User: A histidine sits amid hydrophobic and acidic residues on a helical face of HycH, the formate hydrogenlyase maturation protein. What makes a nanobody suit that face?

Target: MSEKVVFSQLSRKFIDENDATPAEAQQVVYYSLAIGHHLGVIDCLEAALTCPWDEYLAWIATLEAGSEARRKMEGVPKYGEIVIDINHVPMLANAFDKARAAQTSQQQEWSTMLLSMLHDIHQENAIYLMVRRLRD

Starting nanobody: QVQLVETGGGLVQAGGSLRLSCATSGFLSFLSEIGWYRQAPGKERELVASIIFGRNIKYADSVKGRFTISRDNAKNTISLEMNSLKPDDTAVYYCNIGNLFDPDIQNWGQGTQVTVSS

Folding the sequences together gives this model.
Amino acid sequence: MSEKVVFSQLSRKFIDENDATPAEAQQVVYYSLAIGHHLGVIDCLEAALTCPWDEYLAWIATLEAGSEARRKMEGVPKYGEIVIDINHVPMLANAFDKARAAQTSQQQEWSTMLLSMLHDIHQENAIYLMVRRLRD
Amino acid sequence: QVQLVETGGGLVQAGGSLRLSCATSGFLSFLSEIGWYRQAPGKERELVASIIFGRNIKYADSVKGRFTISRDNAKNTISLEMNSLKPDDTAVYYCNIGNLFDPDIQNWGQGTQVTVSS
Repeated sequence: MSEKVVFSQLSRKFIDENDATPAEAQQVVYYSLAIGHHLGVIDCLEAALTCPWDEYLAWIATLEAGSEARRKMEGVPKYGEIVIDINHVPMLANAFDKARAAQTSQQQEWSTMLLSMLHDIHQENAIYLMVRRLRD
Repeated sequence: QVQLVETGGGLVQAGGSLRLSCATSGFLSFLSEIGWYRQAPGKERELVASIIFGRNIKYADSVKGRFTISRDNAKNTISLEMNSLKPDDTAVYYCNIGNLFDPDIQNWGQGTQVTVSS
């Protein structure tokens, strides 16, 4: 009955660069992980952030109405999932920072956790987030 | 343009305490890295303490347990409480506000001298 939004951190770079053997197989490993992602393998991974469904909606509603950031995060209720990658980092970081004053303490905690994940993407551009609506 | 003004430096005996304060002219944000640096004569400027994401604190090993960084968003101030001071802490102390997503954005104060006598 409980619905939630789950943030999972993944990398498009699945193979350790120091692994001498996988150079020829790196493309196959990448596709296998991508297929596993679409087949629900990601459900076995620990979530980086989990929000109850109604509280996610209230949190995203603190973003400026009509903004690109709000439309992006509203993709979860609209499509069931979104991807956040390096192309979204400046826009989202600025939007959640601007929204801070209007947020509750819990919402500020979640915003801080998201900003930390965006900073990880900024430092390593192969990192991305999958944000999905899940039902128990 | 953010302006930073340090106060609270001075001469103190070894084992003493000082509290540095940094007044800022601008709004502090989640995106800011806020910190205290110091530069002793003949040495390079080094990080003493910083705050990121409004709450994650980092200290240099040489000051850990003796120094405490804090911020007061209502007063737009950043403080460094320095206890158990040693002669090796003698330096000019600088306040800095940087941006975690743009390393080219850095704002420095003019510095305040701290001198610890033996």

Advisor: The swaps show it, though every structure and every gain, loss or tie is a computational estimate. All swaps are in the nanobody, numbered sequentially rather than by an antibody scheme.

User: Rate the predicted effect of F30L, I52R and L100I. Phe30 lies against target Asp97, Arg100 and Leu115, Ile52 has no steady partner, and Leu100's backbone hydrogen-bonds to target His119.

Advisor: Harmful, most likely. No reliable pose emerges, so the cause is unclear. The start remains the best design so far.

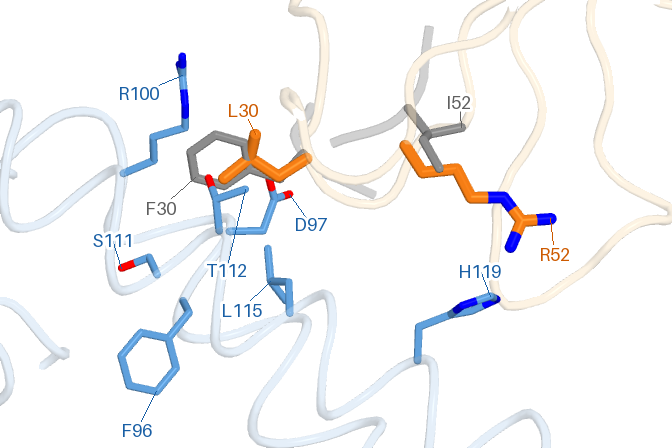
F30L and I52R near target Asp97, Leu115 and His119, with old side chains gray, new ones orange and target residues blue. Only one of the repeated predictions is pictured each time, with dashes for its possible hydrogen bonds; the text goes by what most predictions agree on, which may be fewer bonds.

User: Is predicted binding gained or reduced with L28F, S29V and R55I? Leu28 is free, Ser29 hydrogen-bonds to target Asp97, and Arg55 pairs with target Glu109.

Advisor: Reduced, with an uncertain pose. Hydrophobic replacements cannot make those polar links, which may contribute.

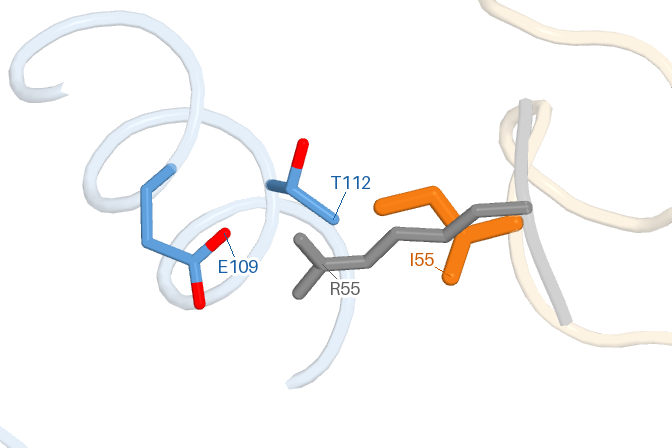
R55I near target Glu109 and Thr112, overlaid on the earlier pose.

User: Is the L28Y, F30G, F101R design predicted stronger or weaker? Leu28 and Phe30 sit as before, and Phe101 meets target Ala93, Leu118, His119 and His122.

Advisor: Weaker, again without a trustworthy pose. Removing both rings may cost too much hydrophobic contact.

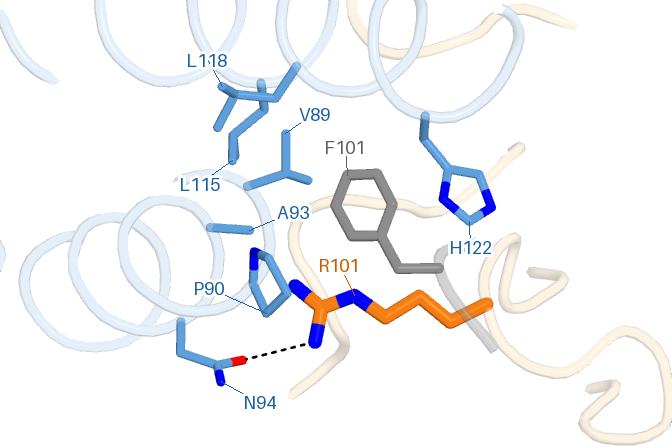
F101R near target Ala93, Leu118 and His122.

User: Rate F27L, F30I and L100P. Phe27 rests on target Arg100, with Phe30 and Leu100 still in place.

Advisor: Likely harmful, and the model cannot place it securely. Proline restricts the backbone and lacks an amide hydrogen, but any of these swaps could be responsible. The start stands.

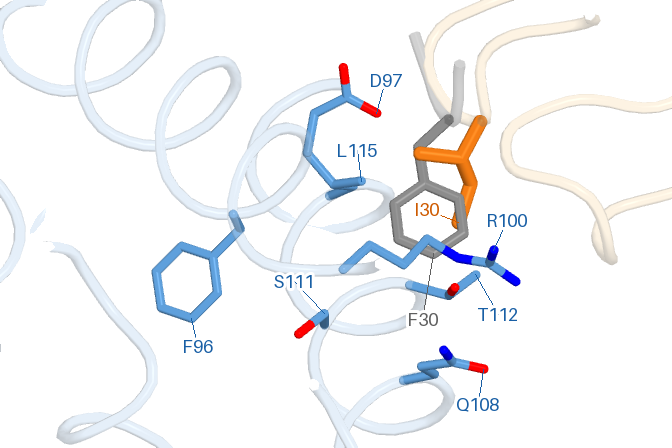
F30I near target Asp97, Arg100 and Leu115.

User: Do L31S, N56R and L100I gain or reduce predicted binding? Leu31 touches target Ala93 and Asp97, Asn56 is free, and Leu100 bonds to target His119.

Advisor: A large gain, making this the best design so far. Ser31 hydrogen-bonds to target Asp97, Arg56 bonds to target Ser116 and forms a salt bridge with Asp120, and Ile100 leans on His119. Giving the target's acids polar partners plausibly helps.

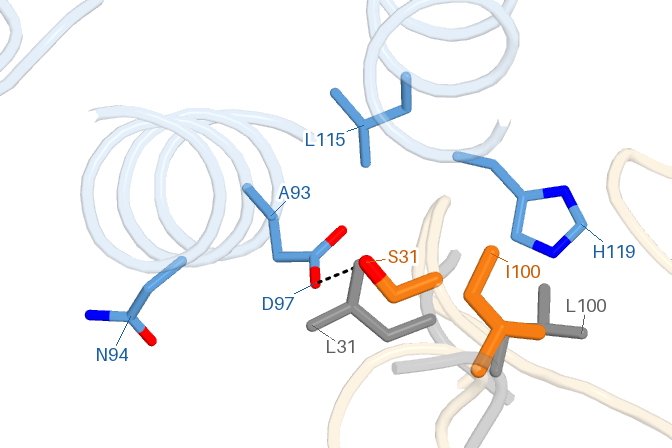
L31S and L100I near target Ala93, Asp97 and His119.

User: Stronger or weaker in the model with L28Q, G54D and R55N? Leu28's backbone now bonds to target Arg100, Gly54 is free, and Arg55 pairs with target Glu109.

Advisor: Stronger, and all are carried forward. Gln28 hydrogen-bonds to target Arg100, while Asp54 and Asn55 have no steady partners. The salt bridge goes, but so does a close approach between nanobody Arg71 and target Arg100, perhaps easing repulsion.

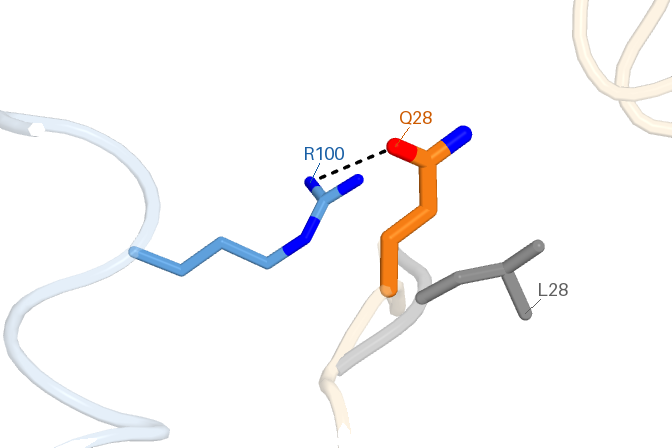
L28Q beside target Arg100.

User: Rate F30L, I52R and F101A. Phe30 spreads across the target from Phe96 to Leu115, Ile52 grazes His119, and Phe101 covers the target patch around Val89 and Leu118.

Advisor: Beneficial, most likely, giving a new best design so far. The pose shifts. Arg52 forms a salt bridge with target Asp120, lies along His119, and hydrogen-bonds to Gln123 and Ser116's backbone. Leu30 meets target Arg100 and Leu115, Ala101 touches Ala93 and Asn94, and Ile100 reaches Val89. F30L and I52R also appeared in the first design, so their value seems to depend on the surrounding residues.

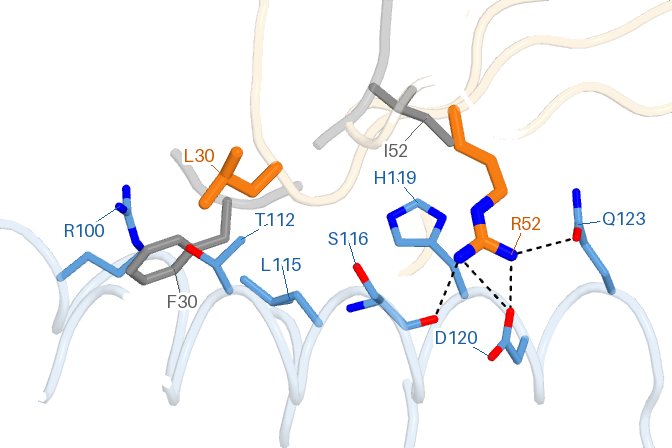
F30L and I52R near target Leu115, His119, Asp120 and Gln123.

User: Is modelled binding gained or reduced with S29K, D54G and K58N? Ser29 brushes target Asp97, Asp54 now hydrogen-bonds to target Ser116, and Lys58 skims target Gln123.

Advisor: Reduced, so these are dropped. Lys29 touches target Asp97 without a salt bridge, and Asn58 changes little. Both Gly54 and Arg52 lack the earlier bonds to target Ser116, which may loosen CDR2's hold.

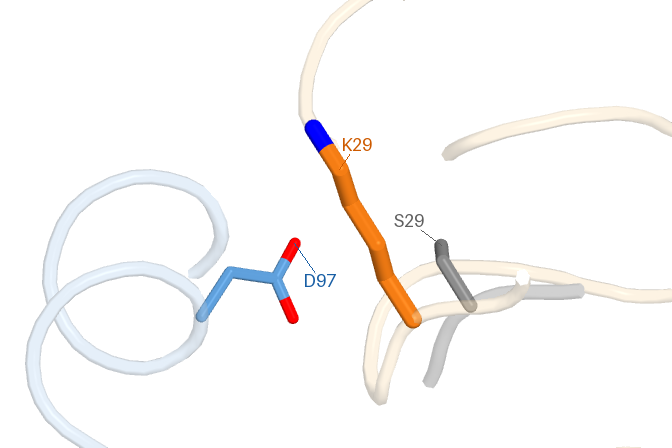
S29K beside target Asp97.

User: Is L30D, D54E, I100F predicted stronger or weaker? Leu30 touches target Arg100 and Leu115, Asp54 bonds to Ser116, and Ile100 fills the target patch of Val89, Ala93, Leu118, His119 and His122.

Advisor: Much weaker, with no dependable pose. A charge beside target Leu115 and a bulky ring in that patch are both plausible problems.

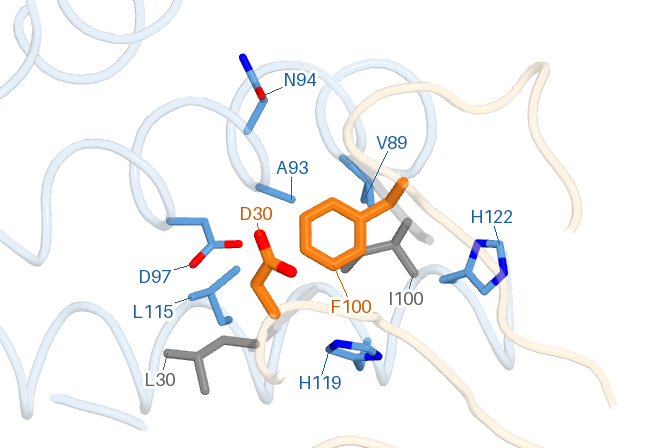
I100F and L30D near target Val89, Leu115 and His119, overlaid on the earlier pose.

User: Rate L30W, R52Q and R56W. Leu30 rests on target Leu115, and both arginines pair with target Asp120.

Advisor: Very harmful, by prediction, and the pose is unresolved. Neither glutamine nor tryptophan can balance the acid's charge, and Trp30 may add crowding.

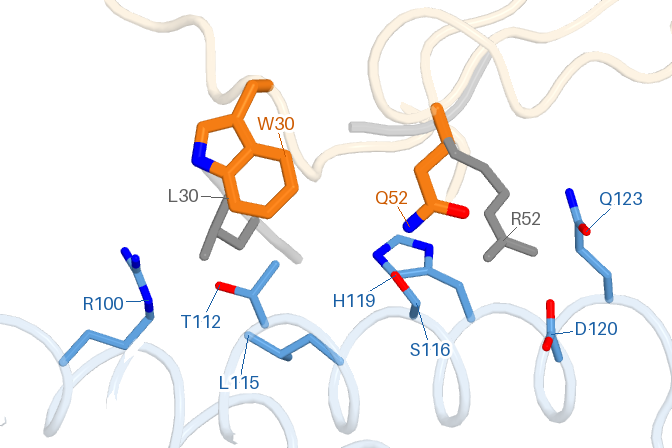
L30W and R52Q near target Leu115, His119 and Asp120, overlaid on the earlier pose.

User: Do S31Q, S32T and I100A gain or reduce predicted binding? Ser31 bonds to target Asp97, Ser32 grazes target His119, and Ile100 occupies the hydrophobic patch.

Advisor: They reduce it greatly, leaving no convincing pose. Alanine may be too small for the patch, though the serine swaps could share the blame.

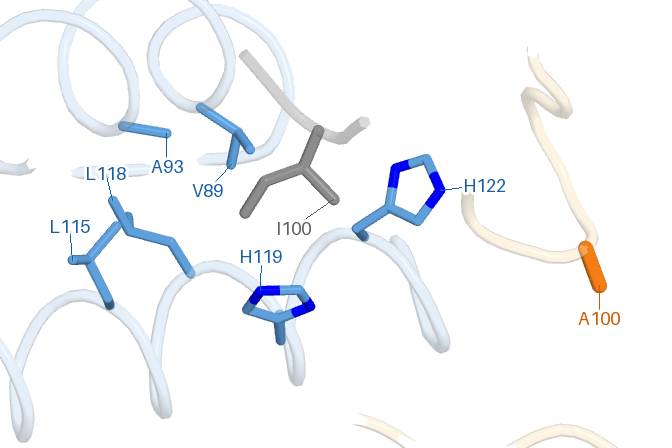
I100A near target Val89, Leu118 and His122, overlaid on the earlier pose.

User: Stronger or weaker in the model with S29W, S31A and S32N? Ser29 skims target Asp97, Ser31 bonds to it, and Ser32 skims target His119.

Advisor: Neither; about equal, so the best design so far stays. Trp29 and Asn32 remain peripheral. Ala31 bonds to target Asp97 through its backbone and touches Leu115, so the serine hydroxyl appears dispensable here.

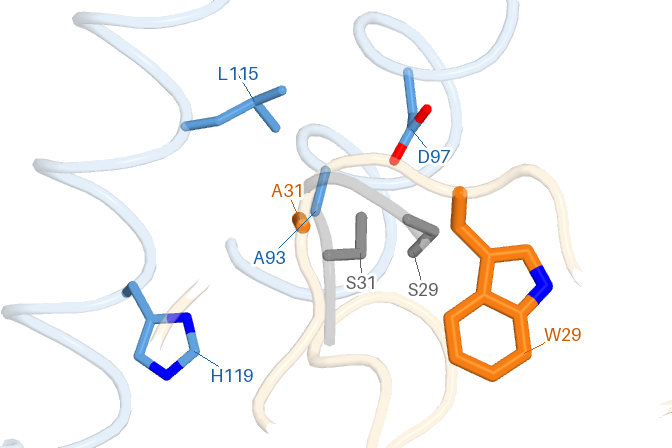
S31A and S29W near target Asp97 and Leu115.

User: Rate S29N, K58W and I100F. Ser29 and Lys58 lightly touch target Asp97 and Gln123, respectively, and Ile100 sits in its patch.

Advisor: Very harmful, most likely. Asn29 bonds to target Asp97, Trp58 finds no partner, and Phe100 keeps the patch while adding Leu115. Yet Phe53 loses target His119 and Glu33 loses Gln123, so the larger ring may displace other contacts.

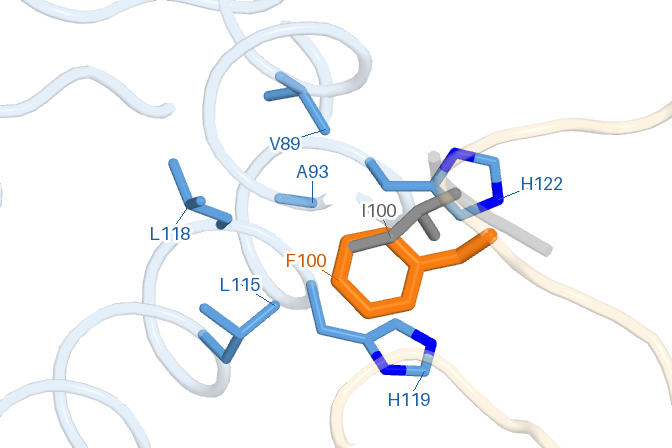
I100F among target Val89, Leu115, Leu118 and His119.

User: Is predicted binding gained or reduced with F53I, R56N and I100L? Phe53 covers target Thr112, Leu115, Ser116 and His119, Arg56 pairs with Asp120, and Ile100 holds the patch.

Advisor: Sharply reduced. Leu100 keeps the same partners, but Ile53 loses steady contact and Asn56 only brushes target Gln123. The missing ring and salt bridge are the likelier causes.

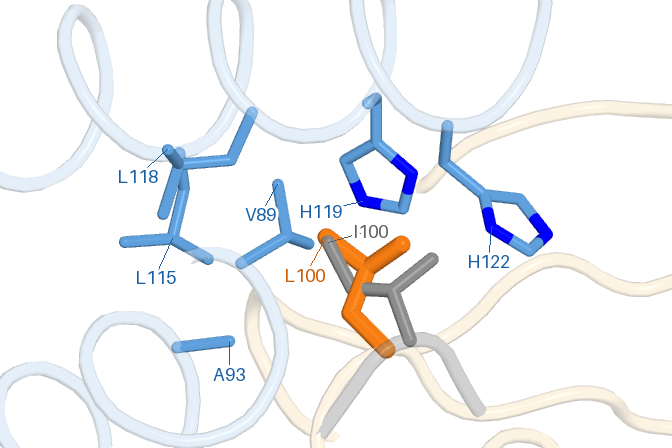
I100L among target Val89, Leu118 and His122.

User: Is S32D, E33A, D104S predicted stronger or weaker? Ser32 grazes target His119, Glu33 hydrogen-bonds to target Gln123, and Asp104 is free.

Advisor: Stronger, and it becomes the best design so far. Asp32 and Ala33 only skim target His119 and His122, respectively, and Ser104 is free. The contacts do not explain the gain.

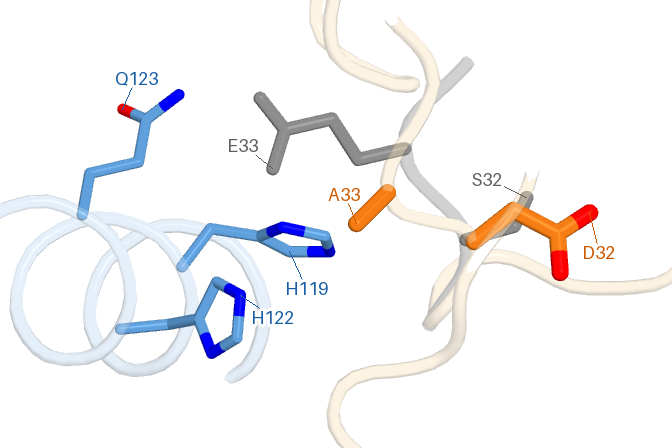
E33A and S32D near target His119, His122 and Gln123.

User: Rate A33Q, S50L and P103K. Ala33 skims target His122, Ser50 hydrogen-bonds to target Gln123, and Pro103 rests on target Pro90.

Advisor: Harmful, most likely. Gln33 reaches target His119, but Leu50 cannot keep the hydrogen bond and Lys103 leaves Pro90. Those losses may outweigh the new contact.

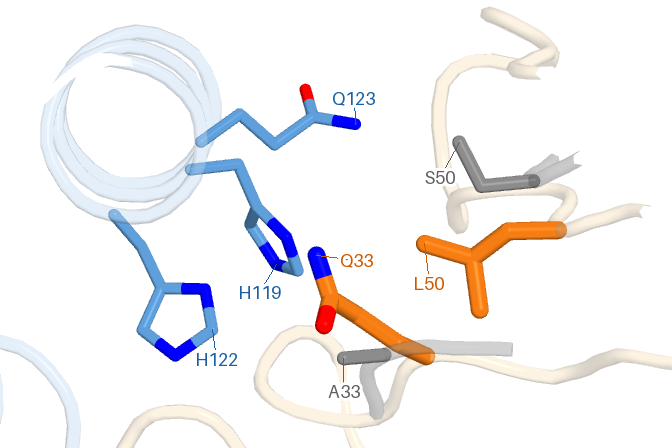
A33Q and S50L near target His119, His122 and Gln123.

User: Which design is best overall?

Advisor: The one that adds S32D, E33A and D104S to the earlier retained swaps. It is predicted to bind far better than the start, with a confidently modelled interface.

Final nanobody: QVQLVETGGGLVQAGGSLRLSCATSGFQSLSDAIGWYRQAPGKERELVASIRFDNRIKYADSVKGRFTISRDNAKNTISLEMNSLKPDDTAVYYCNIGNIADPSIQNWGQGTQVTVSS

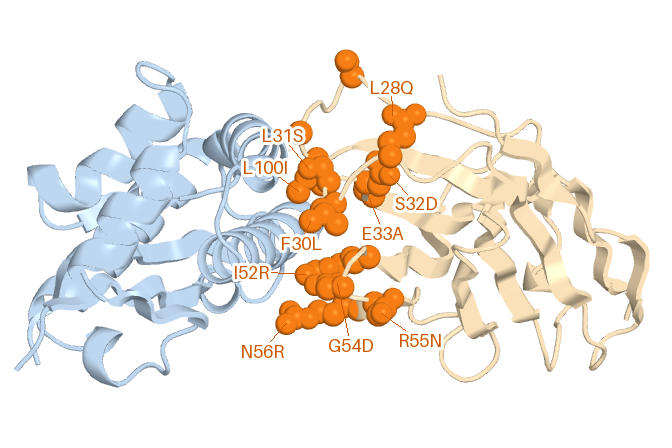
The final complex, with the target pale blue, the nanobody pale orange and changed side chains as orange spheres.

User: What does this target want from a binder?

Advisor: The predictions favor hydrophobic contact around target His119, edged with polar partners, although grouped swaps leave individual credit uncertain. On the nanobody, that means medium-sized Ile100 against the target's Val89 and Leu118 patch, small Ala101 beside it, and aromatic Phe53 and aliphatic Leu30 over target Leu115. Arg52 and Arg56 supply positive charge to target Asp120. Asp54, Ser50 and Ser29 hydrogen-bond to target Ser116, Gln123 and Asp97, respectively, while Pro103 meets target Pro90.

In this pose, the predictions argue against removing those arginines or the Phe53 ring, placing aspartate or tryptophan at nanobody position 30, or making position 100 much larger or smaller.